Q: The target is Rrp41, an exosome complex subunit: MIDANGIRNDGRKAGDVRPISIELGVVPVADGSCRMKWGSNDVIAAIYGPMEAHPRKIQRQDRAVLDVRYNMAPFSTSDRIRPGFNRRSREISKVTAEALESVVMLELYPRSKIRVEIEIICAEAGTRCVGLTAASVALAHAGIPMTDLVVSVASGKINDVVVCDLNKAEDNYGEADLPMGILPNSGELVFLQMDGDLSPEEFKQAWDYNMDAAMVIHDYCVEALKTGRYPQ

The starting minibinder, 77 residues long, is: GFHRFSIDGESEEDNEEDLYEILKALQDYLREPKRKGKKVDVDEIEKLLKSLPINMNLDILVYPETGRFVIQIKFKR

This is the structural model for those sequences.
């Protein structure tokens, strides 16, 4: 999957992220929204609220709750939907909500909820990373006070070479991946996973690729928040 | 669908080496041949995690049907 010149099957070098574009305000009825294309991934995040939290049993007296729904549209993939896909989407929704709770100033909205809708229109690889990043930008676009953004990216290993931001073939047939959620201004980590085999040195290299990529992607997100889109 | 394991440490900084050690320990546990076809044993994972010198404040989510896990860093709320 990587040639003798260090070029991957999609034309990238080892440290490169896939092409990204960002457009805000794409859901006019939402309080904030973001469409993020990342490689062939196409994701829409939309924010509604703050609003009164219902049912009352979910209500927190001292803060808002984030109500995150991550969903893959039926047409988002050419693969047949396998058993457990809905359960996986619920698991992703929970991890996504907890990552966003690390940055959203929820204490400003007691007894409230903020609804975060994430719809995967087209899936390639790293849909959960794209979804979380898009939701973070959409929350900022909605004017929800935040201490940082959350940027998520997954580096991994193909043919014994550590590479940044895996595409679909690399994710399916590669040797490892290391998805991470990162707070770009603080440099702090909100979550990580590791599938497959990484030596300590390979882990460090994948970690560093993720941190560097998060800073690059953060710059794209900031430009989009300032101007309404990235690239210009 | 998951089991949550909380570790209450005192460090507020990320420690790559500790995180790698946790990740490898969990992978090795889930890949043991004697566990083939078996569900996650909560008590065994709890013992494994207590044996590690972890001083970080984190949660570990284990998804028994896929054998996947996620490390989440706990934040002050």
């Amino acid at each position: 999957m990587i040639d003798a010149n260090g070029i991957r099957n999609d034309g990238r070098k080892a440290g490169d992220v896939r092409p990204i574009s960002i457009e805000l305000g794409v859901v006019p009825v939402a309080d904030g929204s973001c469409r993020m294309k990342w490689g062939s991934n196409d994701v829409i995040a939309a924010i509604y609220g703050p609003m009164e939290a219902h049912p009352r049993k979910i209500q927190r007296q001292d803060r808002a709750v984030l109500d995150v729904r991550y969903n893959m549209a039926p047409f988002s993939t050419s693969d047949r939907i396998r058993p457990g896909f809905n359960r996986r989407s619920r698991e992703i929704s929970k991890v996504t909500a907890e990552a966003l709770e690390s940055v959203v100033m929820l204490e400003l909205y007691p007894r409230s909820k903020i609804r975060v809708e994430i719809e995967i229109i087209c899936a390639e690889a790293g849909t959960r990373c794209v979804g979380l990043t898009a939701a973070s930008v959409a929350l900022a676009h909605a004017g929800i006070p935040m201490t940082d953004l959350v940027v998520s990216v997954a580096s991994g290993k193909i043919n014994d070479v550590v590479v940044c931001d895996l595409n679909k073939a690399e994710d399916n047939y590669g040797e490892a991946d290391l998805p991470m959620g990162i707070l770009p201004n603080s440099g702090e980590l909100v979550f990580l996973q590791m599938d497959g085999d990484l030596s300590p040195e390979e882990f460090k290299q994948a970690w560093d690729y993720n941190m560097d990529a998060a800073m690059v992607i953060h710059d794209y997100c900031v430009e989009a928040l300032k101007t309404g889109r990235y690239p210009q | 669908g998951f089991h949550r394991f909380s570790i209450d440490g005192e460090s507020e900084e990320d420690n790559e080496e500790d995180l790698y050690e946790i990740l490898k320990a969990l992978q090795d546990y889930l890949r043991e041949p004697k566990r083939k076809g078996k569900k996650v044993d909560v008590d065994e994972i709890e013992k494994l995690l207590k044996s590690l010198p972890i001083n970080m404040n984190l949660d570990i989510l284990v998804y028994p049907e896929t054998g996947r896990f996620v490390i989440q860093i706990k934040f002050k709320r």

Where do they meet?

A: The binder's third strand pairs with target strand residues V190 to Q193, while its first helix covers target L192, M194, F203 and W207. Nearby, a target helix presents charged R87, R88, E91, K94 and E98. All structures and binding outcomes here are computed, not measured.

Q: Would the R68->H variant bind weaker or stronger than the parent, meaning the best design so far?

A: Probably neither; the predictions are roughly equal. Arginine forms a salt bridge with target D195 but sits near positive target R88 and R128. Histidine makes no lasting contact, so losing both attraction and repulsion may even out. The parent stays.

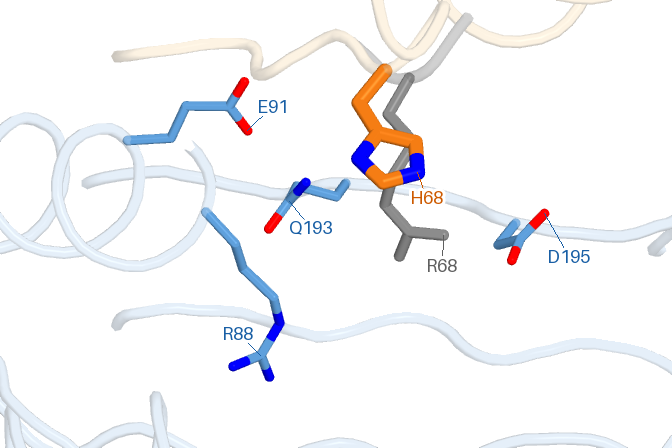
R68->H beside target R88, E91, Q193 and D195, with the old side chain gray, the new orange and target residues blue. In every panel, a dashed line is a polar contact in that particular model; some don't hold up in repeat predictions, and the text doesn't count them.

Q: Which direction does affinity move with L19->D?

A: Sharply downward, in the prediction. This first-helix leucine rests against target L192 and W207. With aspartate, the binder cannot be placed reliably, plausibly because burying a charge there is costly. Leucine stays.

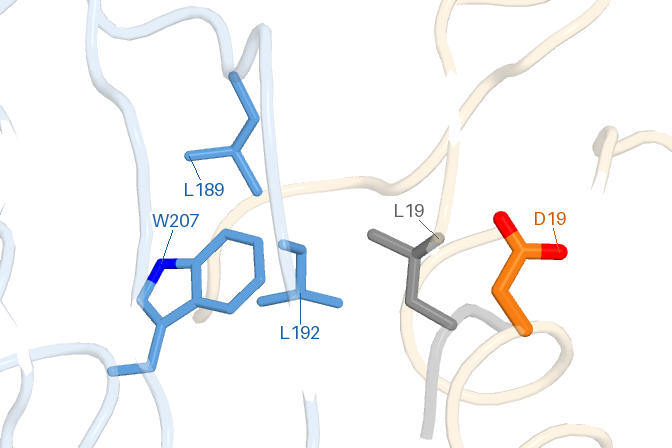
L19->D with target L189, L192 and W207.

Q: Summarise the binding consequence of G1->H + R31->S.

A: Predicted binding is essentially unaltered. The binder's first residue only grazes the target either way. On the helix, serine gives up arginine's salt bridge to target D197 and hydrogen bond to the target G196 backbone, so these look dispensable. Neither change is kept.

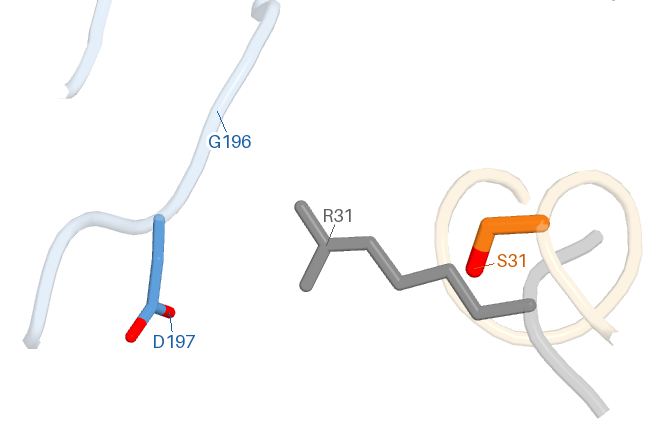
R31->S with target G196 and D197.

Q: Suppose Q27->S were introduced. What would happen?

A: Little change in binding is expected. From the helix, glutamine hydrogen-bonds to the target backbone at M194 and G196. The shorter serine reaches only the latter, and binder R31 loses its salt bridge, apparently at little cost. The parent stands.

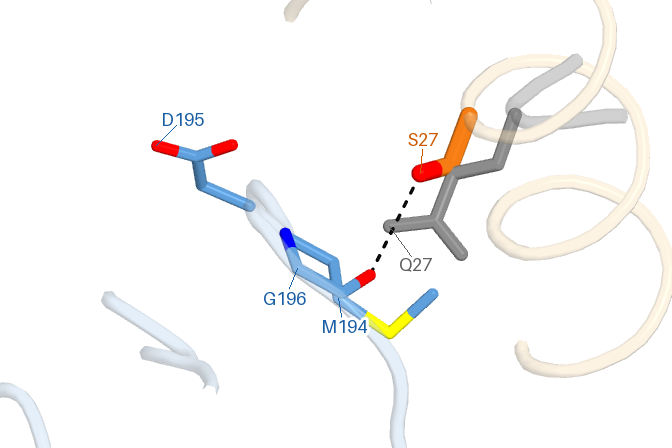
Q27->S with target M194, D195 and G196.

Q: Does R4->N + R68->E enhance binding?

A: Yes, as modelled, and this becomes the parent. On the first strand, asparagine forfeits a salt bridge to target E98. On the third, glutamate pairs with target R88, which arginine would repel. That charge match is a plausible cause, though this step cannot separate the two changes.

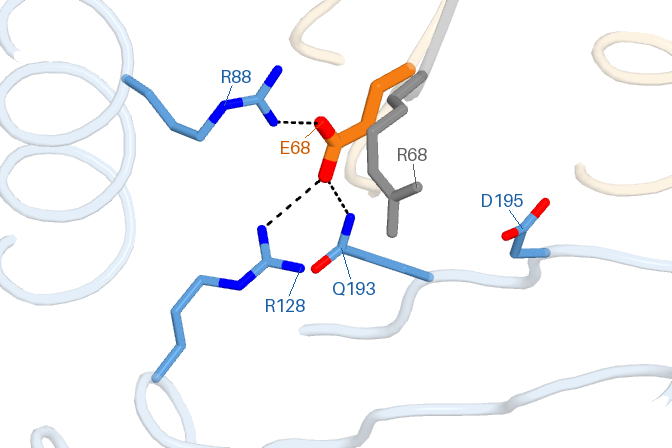
R68->E with target R88, R128, Q193 and D195.

Q: Good or bad for binding: F2->Y + E65->N?

A: Neither, by prediction, so both loop changes are dropped. Tyrosine still leans on target K94 and adds a hydrogen bond to it, but leaves target E91. Asparagine loses glutamate's salt bridge to target R87.

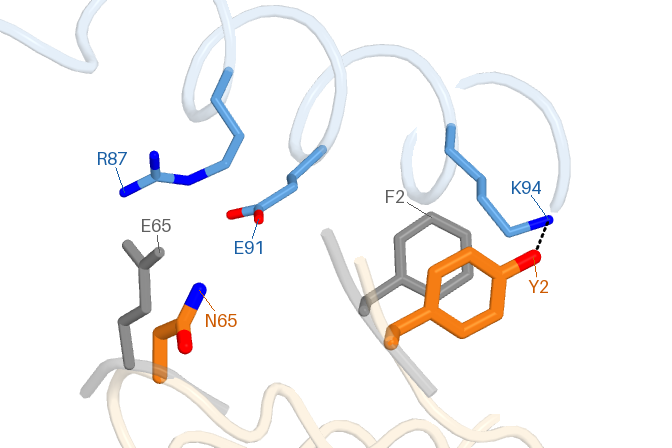
F2->Y + E65->N with target R87, E91 and K94.

Q: Would E68->D + I71->V bind weaker or stronger?

A: About equally, the models suggest. Valine preserves isoleucine's backbone pairing and packing with target L192. The shorter aspartate loses the bridge to target R88, so negative charge here may matter more than that particular pairing. The parent remains.

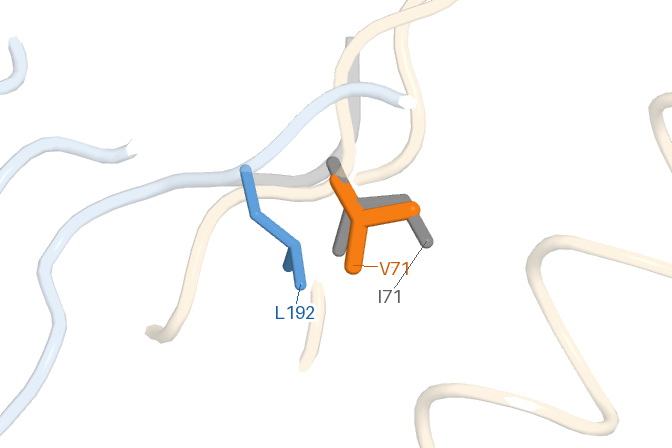
I71->V with target L192.

Q: Which way does affinity move with Q72->R + I73->A?

A: Downward, as computed, so neither is kept. Arginine gains a salt bridge to target E98, while alanine loses isoleucine's packing against target L189 and V190, and its backbone bond moves from V190 to L189. Binder D14 also loses its hydrogen bond to target L189. Disturbed strand pairing may be responsible, but neither change is isolated.

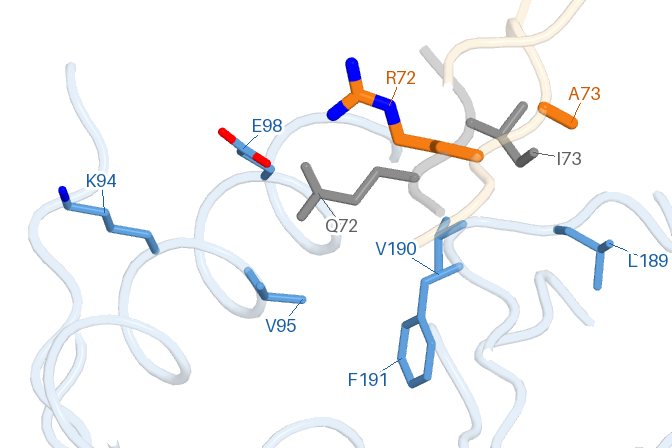
Q72->R + I73->A with target E98, L189, V190 and neighbours.

Q: Summarise the consequence of E16->P.

A: Enhanced binding is predicted, giving a new parent. Proline still lies against target K204 and W207, without glutamate's salt bridge to that lysine. The binder shifts, bringing its F2 to target R87 and its N4 to target E91. Proline often suits the beginning of a helix, which may help, though the contacts leave the cause open.

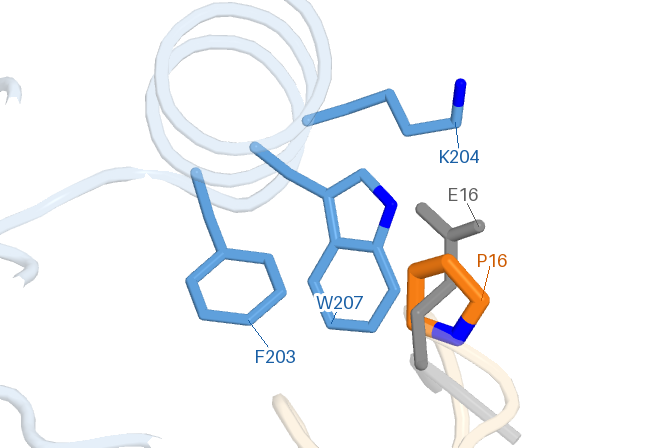
E16->P with target F203, K204 and W207.

Q: Suppose F69->K were introduced. What then?

A: Binding is expected to weaken, so phenylalanine stays. It only brushes target D195, and lysine finds no stable partner, so direct contacts explain little. Binder F2 and N4 lose their new contacts; perhaps this third-strand ring supports the binder's own fold.

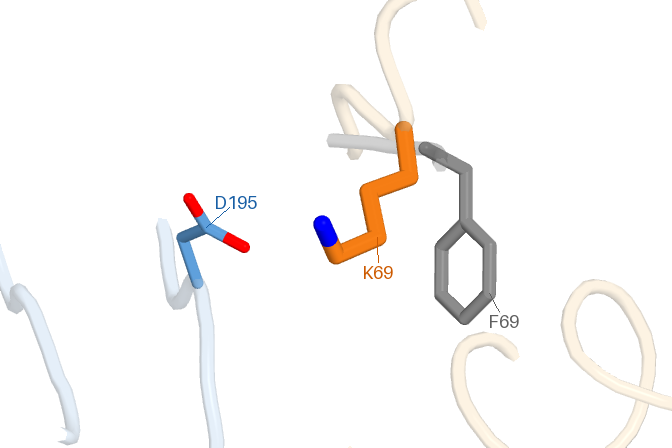
F69->K with target D195.

Q: Does F2->D enhance binding?

A: No, it reduces predicted binding and is dropped. Aspartate forms a salt bridge with target K94, but phenylalanine's packing against target R87 and R88 disappears, along with a backbone hydrogen bond. One charge pair seems a poor substitute for an aromatic ring lying along long side chains.

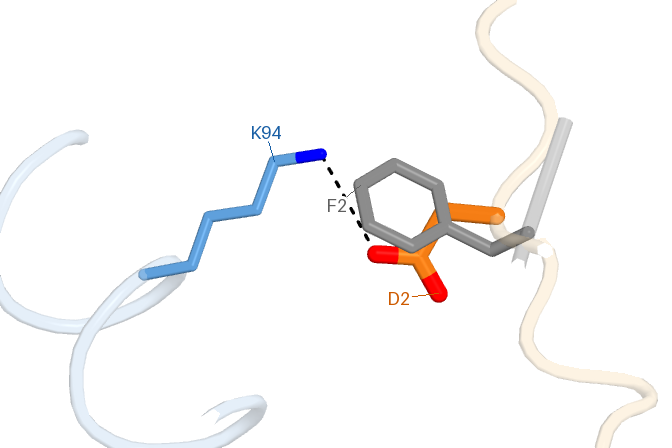
F2->D with target K94, the old binder laid onto the new pose.

Q: Good or bad for binding: Q72->Y?

A: Bad, according to the models. In this parent, glutamine touches target V95 and Q193 and hydrogen-bonds to target R128. Tyrosine settles against target V95, E98 and F191 as the binder moves, and the R128 bond is lost. Its bulk may force a poorer overall fit. Glutamine stays.

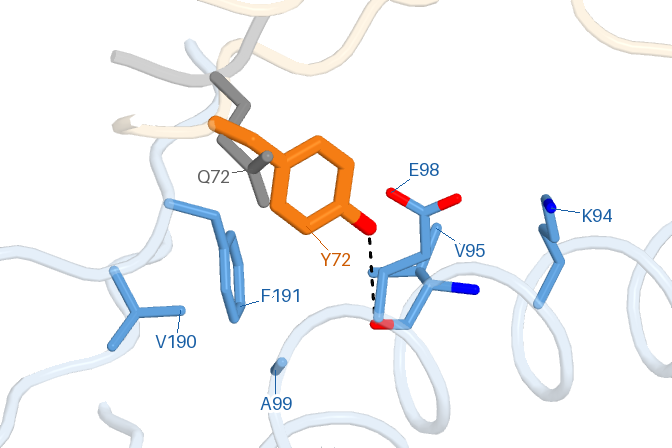
Q72->Y with target V95, E98 and F191, the old binder laid onto the new pose.

Q: Would I73->K bind weaker than the parent, or stronger?

A: Stronger, by prediction, and it is carried forward. Here isoleucine offers only a backbone bond to target L192. With lysine the binder shifts, and this position pairs with the target V190 backbone. Lysine appears to suit the spot twice over: its hydrocarbon stem lies on target L189 while its charged tip reaches target E188.

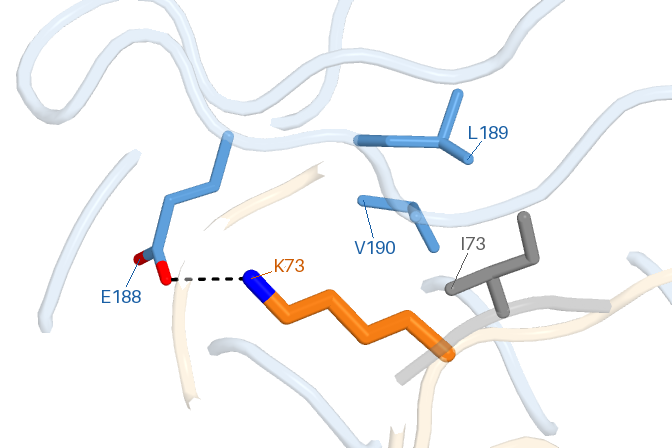
I73->K with target E188, L189 and V190, the old binder laid onto the new pose.

Q: Which direction does affinity move with P33->V + Y63->N?

A: Upward, as computed, so both join the parent. On the second strand, asparagine replaces tyrosine's packing against target E91 with a hydrogen bond. Binder E68 also gains links to target R128 and Q193. Binder position 33 has no persistent target contact, though removing proline could steady its helix. Either change may contribute.

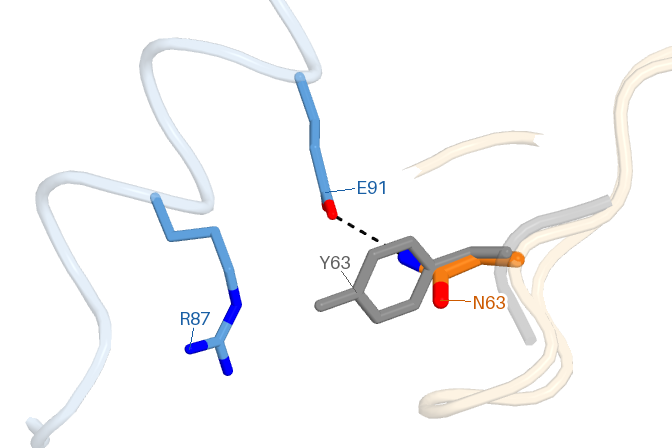
Y63->N with target R87 and E91.

Q: Summarise the consequence of Q72->E.

A: Modelled binding is about the same. Glutamate still touches target E98 but trades a hydrogen bond for a like-charge encounter. The contacts do not explain why that costs so little. The parent stays.

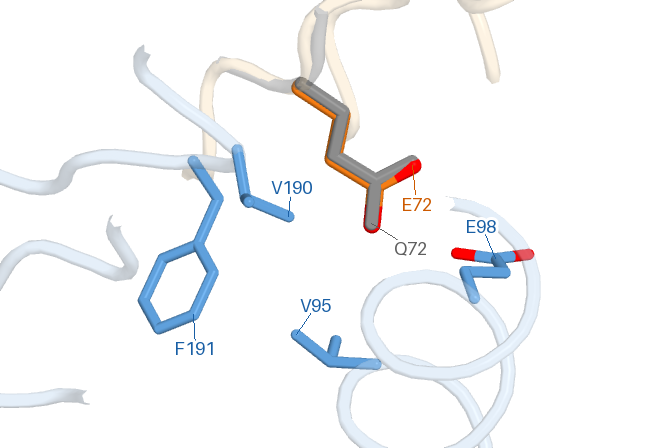
Q72->E with target V95, E98, V190 and F191.

Q: Suppose D14->G + Y20->D were introduced. What would happen?

A: Predicted binding would weaken greatly, so neither is kept. From the helix, tyrosine nestles among target M194, L198, S199, P200 and F203 and hydrogen-bonds to the L198 backbone; aspartate holds none of this. In the loop, glycine loses the hydrogen bond and packing with target L189. Vacating the tyrosine's site looks costly, but the two effects are not separated.

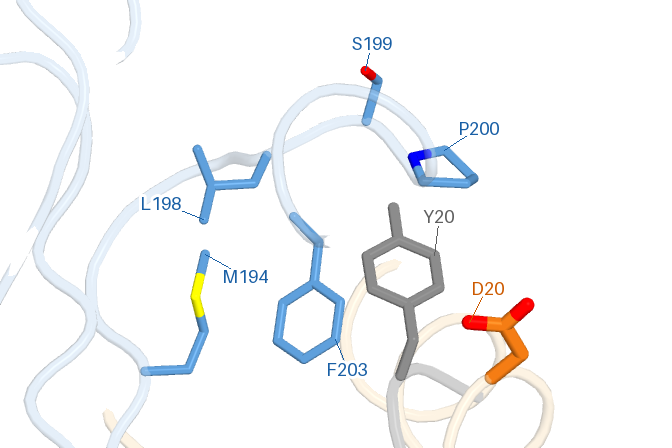
Y20->D with target M194, L198, S199, P200 and F203.

Q: Does N4->R enhance binding?

A: No, computed binding is roughly unaltered, and asparagine stays. Arginine regains its bridge to target E98 but sits near positive target K94, while binder F2 and Q72 each lose some packing. This hints that R68->E drives the earlier paired gain, although the parent now differs.

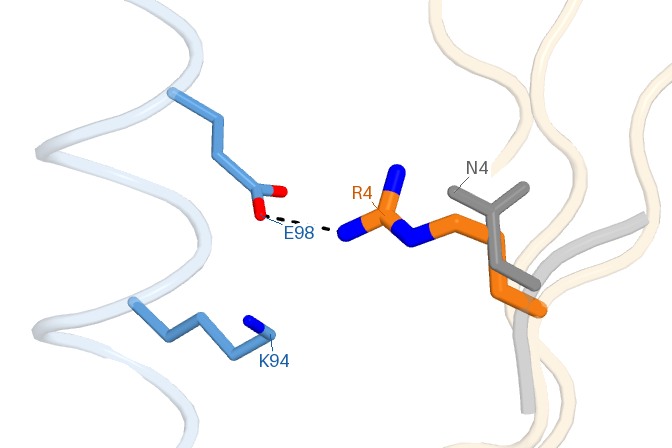
N4->R with target K94 and E98.

Q: Which design is best overall?

A: The one carrying R4->N + E16->P + P33->V + Y63->N + R68->E + I73->K: GFHNFSIDGESEEDNPEDLYEILKALQDYLREVKRKGKKVDVDEIEKLLKSLPINMNLDILVNPETGEFVIQKKFKR

It is predicted to bind far better than the start, with a confidently modelled interface.

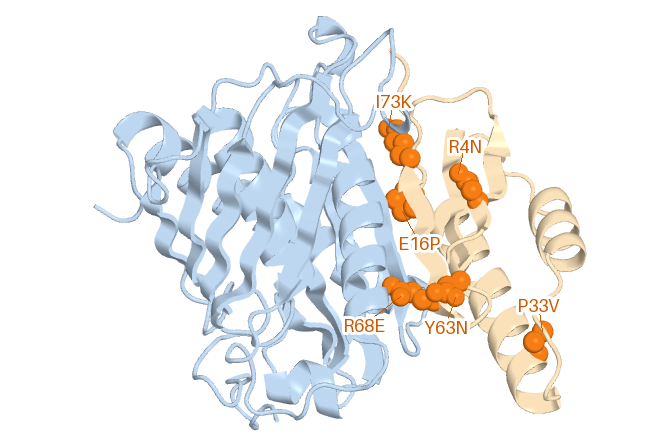
The final complex, target pale blue and binder pale orange, with side chains that differ from the start as orange spheres.

Q: What does this target want from a binder?

A: The predictions favor a hydrophobic helix face, with binder L19, Y20 and L23 covering target L192, M194, F203 and W207, beside a strand paired to the target backbone through binder I71 and K73. Around that core, they favor an aromatic ring at binder position 2, proline at 16, an acid at 68 facing target R88 and R128, and lysine at 73 reaching target E188. Binder V33 and N63 are supported only as a pair.

They disfavor aspartate at binder position 2 or 19, lysine at 69, tyrosine at 72, and the combinations D14->G + Y20->D and Q72->R + I73->A. Peripheral salt bridges often come and go with little predicted effect, so they are a poor trade for lost packing.